The target is a PsbP C-terminal domain-containing protein from Chlorella.

Target sequence: MLPSQTRPDALPPFFQGFAFDYPGGGSWVVAFDRSGSTGNGAVVVVGDFRKLVTVSVFRTETVPEAVRQAGLTEESGYDICVEPQRTERGTMRFSLLRSELVGAYEYEFNIESCAGEVEEGLGGKLSCLNAFGGTIPTAPRRVIGRCVLVNGTAYSLTASSPEERWEEVGPLLRAVVATFRK

Starting binder sequence: QDDDDDDEEEQIEIIMKSLKDFIRDVVDGGDERAIKKVFQQIKIVLLEIRVDKPLVKLFLSILKRRLKRKRR

Predicted complex (target, then binder):
């Protein structure tokens, strides 16, 4: 059984241009829905913020012309959906687990992010620092996603959780990602 | 239609309401290192969903006050 939900508000969730199912109960909420506006970036976020679990839909309107004409490939899907996170300034570690075109582009990775400043020390060892130069913890997360092309615009549903919580929530997030459709 | 600033404040309120009980439980039950780890996860989540930087700073200051009280 796939989880499904209307928004916790009085109105059912109608996202513009795509659909997905997410849990109908517990502490899941719709954080925002900007699917009806234009522009790149996160256009829908839902989540169980008590567990720091998010499901976000990212829109990329400026895909390469070849992608607009011929659709996604494994390489272009990776370049649109994964590479920006791998190369993000705060990324300290990244481990690609899956990257494949199976009807849609699907991906999965572990990422360790620094919410402060990343400093490279001797031997290339990275540290995550606060504004005063003190070491702070990092935020390791597991990410799974599915990317589709709708009228020349790329939409990537990205589900993530703290890495330590993945055994608990991973099966649910895989089910959510599998429901992502135009 | 509301302007973008009103939408961002409503977004923050929804997120803060959802996190309220969780923050209380973490502060009341966790050790200092566990609290710091959760704090970094919260910060990354808020930045990922494009919560405006001044609002992230305000939210984090509220969390820091609760952590400071717990440590006393």
């Amino acid at each position: 059984m796939l989880p499904s939900q209307t928004r916790p508000d009085a109105l059912p969730p109608f996202f513009q241009g795509f659909a997905f199912d997410y849990p109908g109960g517990g502490s899941w909420v719709v954080a925002f829905d900007r699917s009806g506006s234009t522009g790149n970036g996160a256009v829908v976020v839902v989540g169980d913020f008590r567990k720091l679990v998010t499901v976000s839909v990212f829109r990329t309107e400026t895909v390469p012309e070849a992608v607009r004409q011929a659709g996604l490939t494994e390489e272009s899907g990776y370049d649109i959906c994964v590479e920006p996170q791998r190369t993000e300034r705060g990324t300290m570690r990244f481990s690609l687990l899956r990257s494949e075109l199976v009807g849609a582009y699907e991906y999965e990775f572990n990422i360790e992010s620094c919410a402060g400043e990343v400093e490279e020390g001797l031997g290339g060892k990275l540290s995550c620092l606060n504004a005063f130069g003190g070491t702070i913890p990092t935020a390791p997360r597991r990410v799974i996603g599915r990317c589709v092309l709708v009228n020349g615009t790329a939409y990537s549903l990205t589900a993530s959780s703290p890495e330590e919580r993945w055994e608990e929530v991973g099966p649910l997030l895989r089910a959510v990602v599998a429901t992502f459709r135009k | 239609q509301d302007d973008d600033d009103d939408d961002e404040e409503e977004q923050i309120e929804i997120i803060m309401k959802s996190l309220k009980d969780f923050i209380r439980d973490v502060v009341d039950g966790g050790d200092e290192r566990a609290i710091k780890k959760v704090f970094q996860q919260i910060k990354i989540v808020l930045l990922e969903i494009r919560v405006d930087k001044p609002l992230v700073k305000l939210f984090l200051s509220i969390l820091k006050r609760r952590l400071k009280r717990k440590r006393r």

All structures and outcomes below are computed predictions; no affinity was measured.

## Variant 1: Q41K + I49F

In the binder's second helix, Q41 lies against target L52, A139 and P162 and hydrogen-bonds to R141 and the backbone of P140. Binder I49, further along, touches target V45. The variant scores far below the starting design, which remains the baseline. No reliable bound structure emerges. Lost hydrogen bonds or a bulky new ring could be responsible, but the pair cannot tell us which.

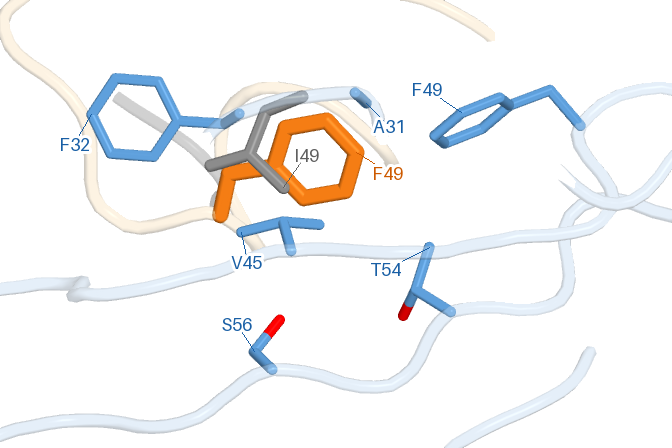
I49F near target A31, F32, V45 and F49, with the old side chain in gray, the new one in orange and target residues in blue. Here and below, any dashes link polar atoms that lie close in one sampled model; the discussion ignores those that don't recur across predictions.

## Variant 2: Q40A

Binder Q40, in the second helix, rests against P137 in a target loop. Alanine is predicted to be beneficial and joins the baseline. A40 touches both P137 and T138, and binder V45 now reaches target L52 and T54. The shorter side chain probably lets the helix settle closer.

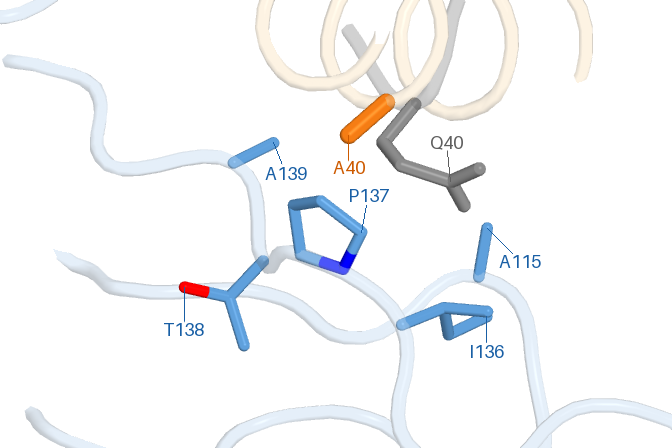
Q40A beside target I136, P137, T138 and A139.

## Variant 3: Q41K

This mutation alone replaces the binder glutamine that hydrogen-bonds to target P140 and R141. It is predicted to be strongly deleterious and is discarded. The complex cannot be modelled with confidence, so Q41K is enough to explain variant 1. Glutamine's amide can both donate and accept hydrogen bonds, whereas lysine only donates and would bring a positive charge close to R141.

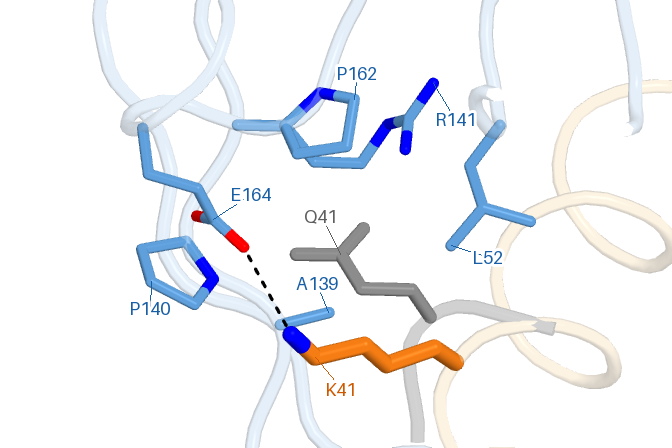
Q41K among target L52, A139, P140, R141 and P162.

## Variant 4: Q41I + R50I

Binder Q41 makes both polar and nonpolar contacts around target P140, while binder R50, in the loop after the second helix, leans on target F32. The pair comes out far behind in the prediction and is dropped. Its placement on the target is uncertain. Isoleucine cannot replace glutamine's hydrogen bonds, a plausible cause, although R50I may contribute.

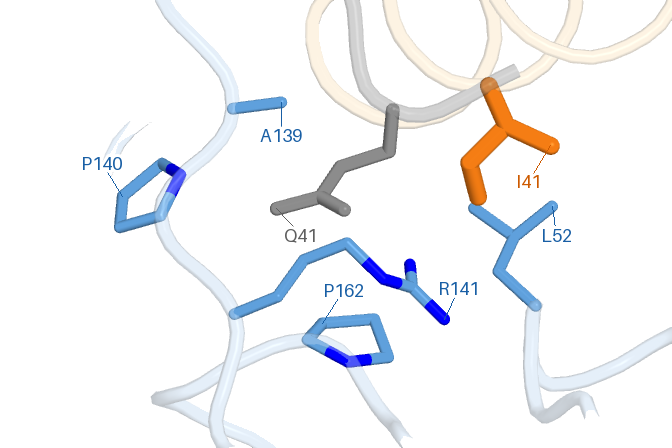
Q41I, overlaid on the earlier design's pose, with target L52, P140, R141 and P162.

## Variant 5: I14L

Binder I14, in the first helix, contacts target V29. The swap is predicted to be neutral, and isoleucine stays. L14 has no lasting contact with the target and several neighbouring contacts fade, while binder D25 gains a salt bridge to target R50. Either these changes offset each other or the V29 contact matters little.

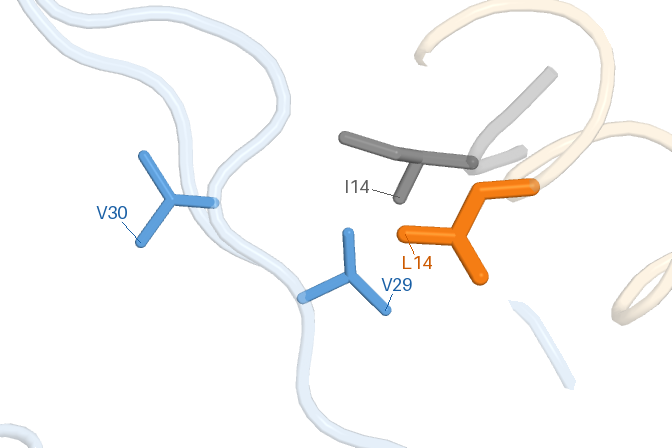
I14L near target V29 and V30.

## Variant 6: F22W + Q41V

Binder F22, in the first helix, sits against target R50 and L52, and Q41 hydrogen-bonds to target P140 and R141. The variant is predicted to bind far worse, so the baseline stands. No dependable binding mode is found. As with the other Q41 replacements, losing the amide is the likely problem, which leaves the effect of tryptophan unknown.

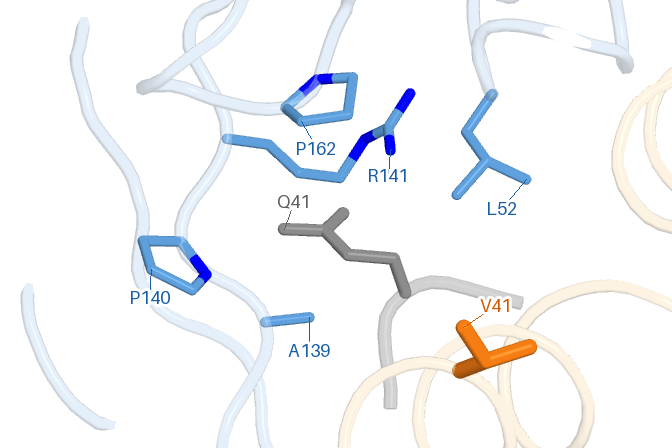
Q41V, overlaid on the earlier design's pose, with target L52, A139, P140 and R141.

## Variant 7: Q11T + I44N

Binder Q11, in the first helix, touches target A31 and F32; I44, in the second, covers target S113, A115 and A139. Together the mutations underperform in silico and are not kept. T11 stays against A31 and hydrogen-bonds to its backbone but loses F32, while N44 retains only A139. Asparagine is probably too polar for this alanine-rich patch, though Q11T may share the blame.

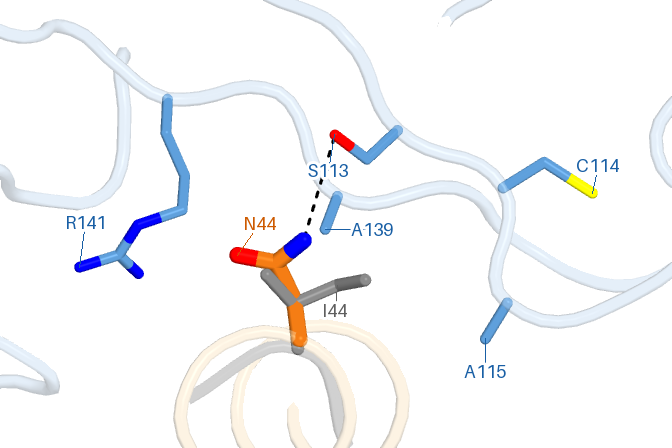
I44N facing target S113, A115 and A139.

## Variant 8: L19E + A40V

Binder L19, in the first helix, meets the ring of target F49, and A40 lies against target P137 and T138. This variant scores far below the baseline and is set aside. It yields no trustworthy complex. Glutamate would put a charge against a hydrophobic surface, and branched valine could crowd the loop, so either mutation might be the cause.

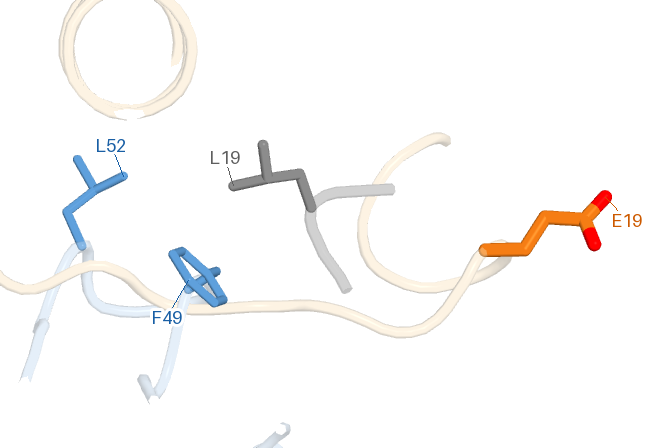
L19E, overlaid on the earlier design's pose, near target F49 and L52.

## Variant 9: K43A

Binder K43, in the second helix, contacts target A115. The alanine variant outperforms the baseline in silico and replaces it. A43 only grazes A115, but binder E48 trades a hydrogen bond to target S56 for one to S160 and forms a salt bridge with R141. The benefit seems indirect: removing a long, charged side chain may let the helix adjust its position.

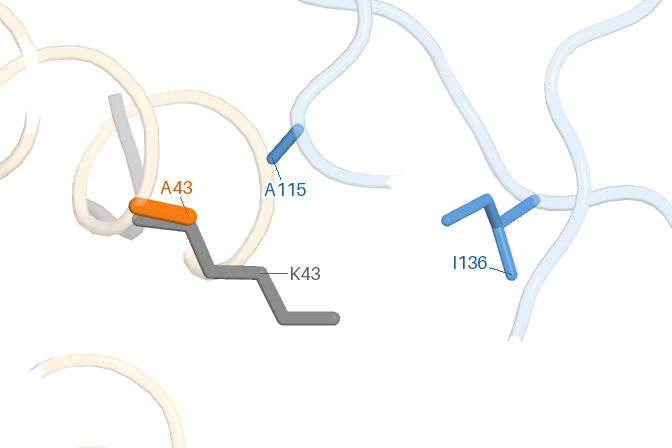
K43A near target A115 and I136.

## Variant 10: V38I

Binder V38, in the second helix, just brushes target L52. Isoleucine scores level with the baseline and is not adopted. I38 is equally marginal against L52, suggesting that the extra carbon finds little to fill. A new salt bridge between binder D21 and target R50 brings no clear gain.

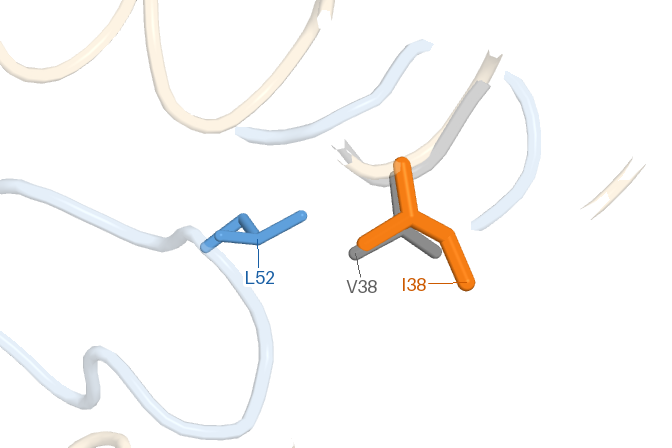
V38I near target L52.

## Variant 11: S18W

In the baseline, binder S18 in the first helix touches target F49. Tryptophan is predicted to bind worse, so serine stays. W18 reaches target S27 and R50 but leaves F49. Elsewhere, binder Q11 loses target F32 and binder E48 loses R141. The double ring may be too large to fit here without shifting the binder.

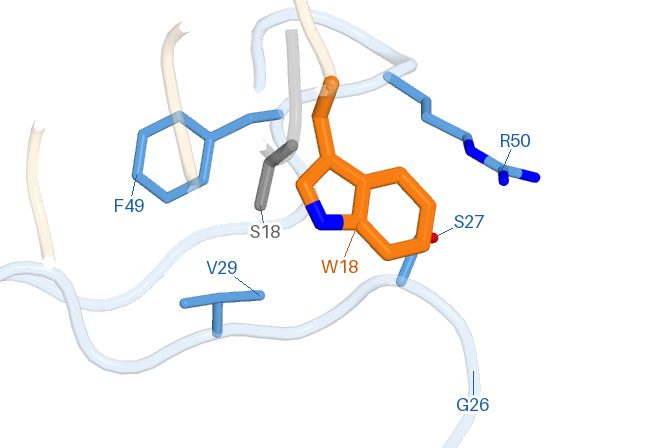
S18W among target S27, V29, F49 and R50.

## Variant 12: S18H + F22L

Binder S18 contacts target F49, and F22, a helical turn away, now rests on target R50. The pair comes out ahead in the prediction and becomes the baseline. H18 reaches S27 and R50 while keeping F49, and L22 touches both R50 and L52. Binder E8 also gains contact with target F32 and a salt bridge to R34.

Histidine may span this site better than tryptophan, or leucine may make room for it; neither mutation is tested alone. The Q11 and E48 contacts lost in variant 11 disappear here too, so their loss alone does not explain that result.

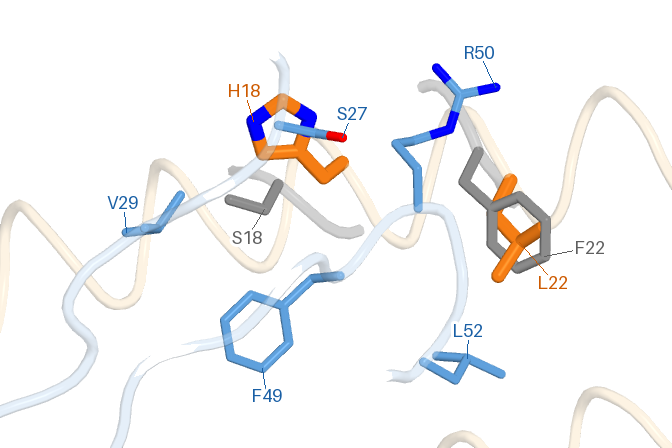
S18H + F22L against target S27, F49, R50 and L52.

## Variant 13: L22Q

Binder L22 lies across target R50 and L52. Glutamine is predicted to be deleterious, and leucine is retained. Q22 only skims R50, L52 and R165, and the nearby binder D25 loses its salt bridge to target R50. A nonpolar side chain probably suits the surface formed by L52 and the arginine's hydrocarbon stem better than an amide does.

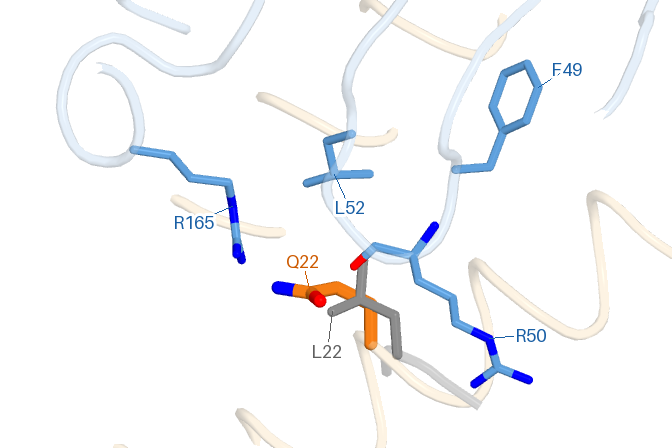
L22Q near target R50, L52 and R165.

## Variant 14: E8P + I44L

Binder E8, in the first helix, touches target F32 and forms a salt bridge with R34, while I44 covers target S113, A115 and A139. The predicted effect is neutral, leaving the baseline unchanged. P8 makes no consistent contact, and L44 keeps S113 and A139 while exchanging A115 for R141. Unless the two effects cancel, the E8 salt bridge is dispensable and position 44 accepts another hydrophobic residue of similar size.

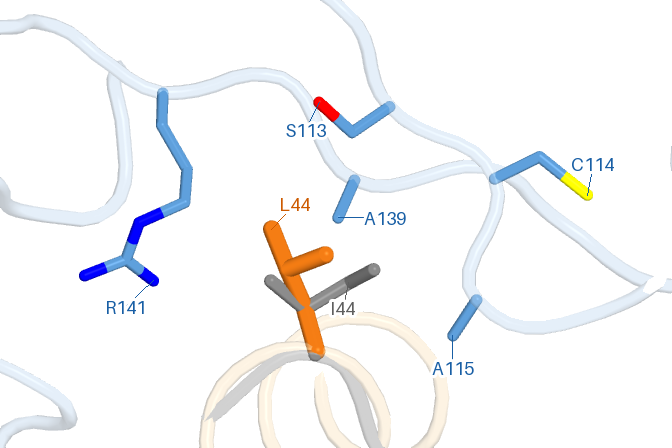
I44L with target S113, A115, A139 and R141.

## Variant 15: E13K

Binder E13, in the first helix, has no persistent contact with the target. Reversing its charge is predicted to make little difference, and glutamate stays. K13 does not engage the target either, which probably explains why its charge hardly matters.

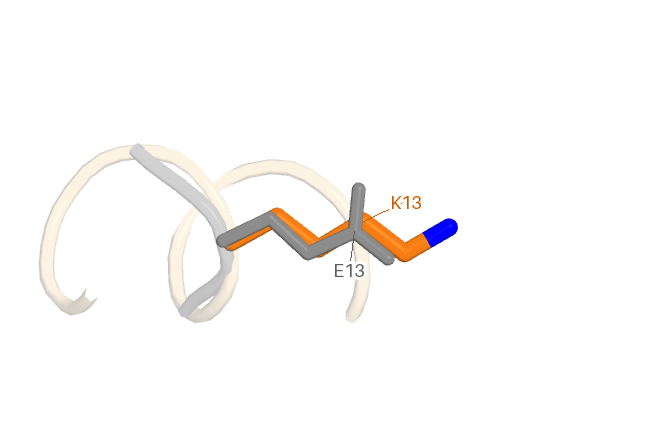
E13K, with no target residue close enough to be drawn.

## Variant 16: L19F

Binder L19 sits against target F49. Phenylalanine scores above the baseline and is carried forward. F19 keeps F49 and extends to L52. Meanwhile, binder E48 regains its salt bridge to target R141, and binder I49 touches target V45. The larger ring likely covers this hydrophobic patch more fully, consistent with the poor prediction for the variant containing L19E.

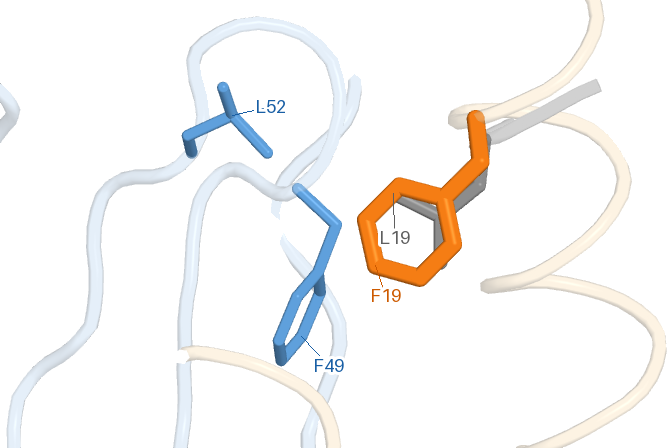
L19F against target F49 and L52.

## Variant 17: Q11N + V45I

Binder Q11 now hydrogen-bonds to the backbone of target V30, and binder V45 nestles against target F49, L52 and T54. The variant underperforms in silico and is not kept. N11 preserves the hydrogen bond and touches V29 and V30, while I45 adds R141 to valine's contacts. However, binder H18 loses target F49, and the salt bridge from E48 to R141 breaks. Isoleucine may overfill a snug site, though an effect of Q11N cannot be excluded.

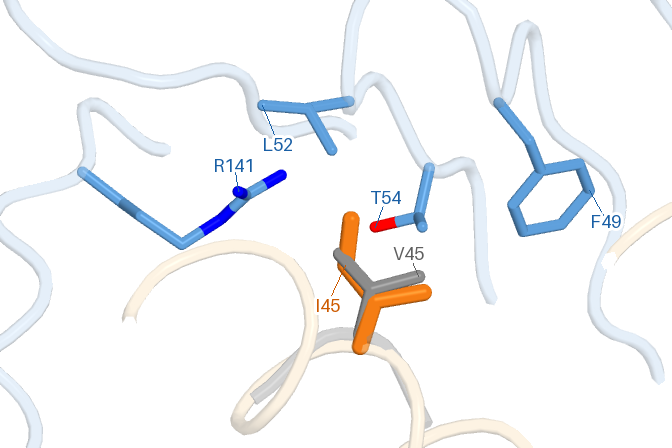
V45I among target F49, L52, T54 and R141.

## The final design and the target's preferences

The best design overall carries S18H + L19F + F22L + Q40A + K43A. It scores far above the starting design, and its interface is predicted with confidence.

Final binder sequence: QDDDDDDEEEQIEIIMKHFKDLIRDVVDGGDERAIKKVFAQIAIVLLEIRVDKPLVKLFLSILKRRLKRKRR

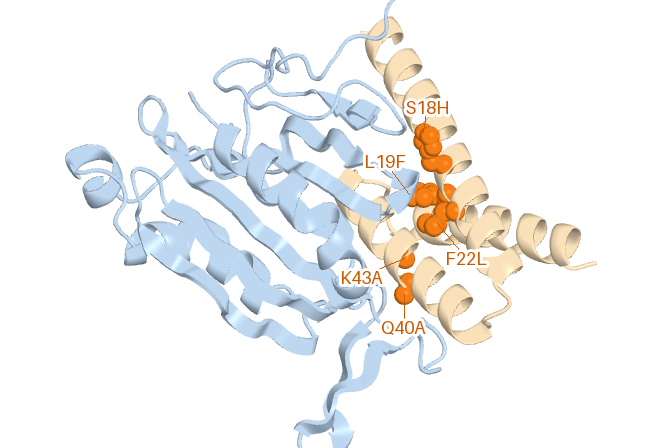
The final complex, with the target in pale blue, the binder in pale orange and the side chains that differ from the start as orange spheres.

The predictions favor nonpolar coverage of target F49 and L52, supplied by binder I15, F19, L22, V45 and I49. Phenylalanine beats leucine at 19, and leucine beats glutamine at 22. Histidine at 18, alongside L22, links target S27, F49 and R50. More bulk is not always favored: tryptophan at 18 scores worse, as does the pair containing isoleucine at 45.

Along target P137 to R141 and nearby A115, the predictions favor alanine at binder positions 40 and 43, probably a medium-sized hydrophobic residue at 44, and above all glutamine at 41. Every variant that replaces this hydrogen-bonding amide falls far behind.

Acidic binder residues 8, 25 and 48 pair with target R34, R50 and R141, but such salt bridges come and go without reliably tracking the outcome. The changes tried at binder positions 13, 14 and 38 make little difference. The main things to avoid, on these predictions, are losing Q41, crowding the close contacts, and putting polar or charged side chains at 19, 22 or 44.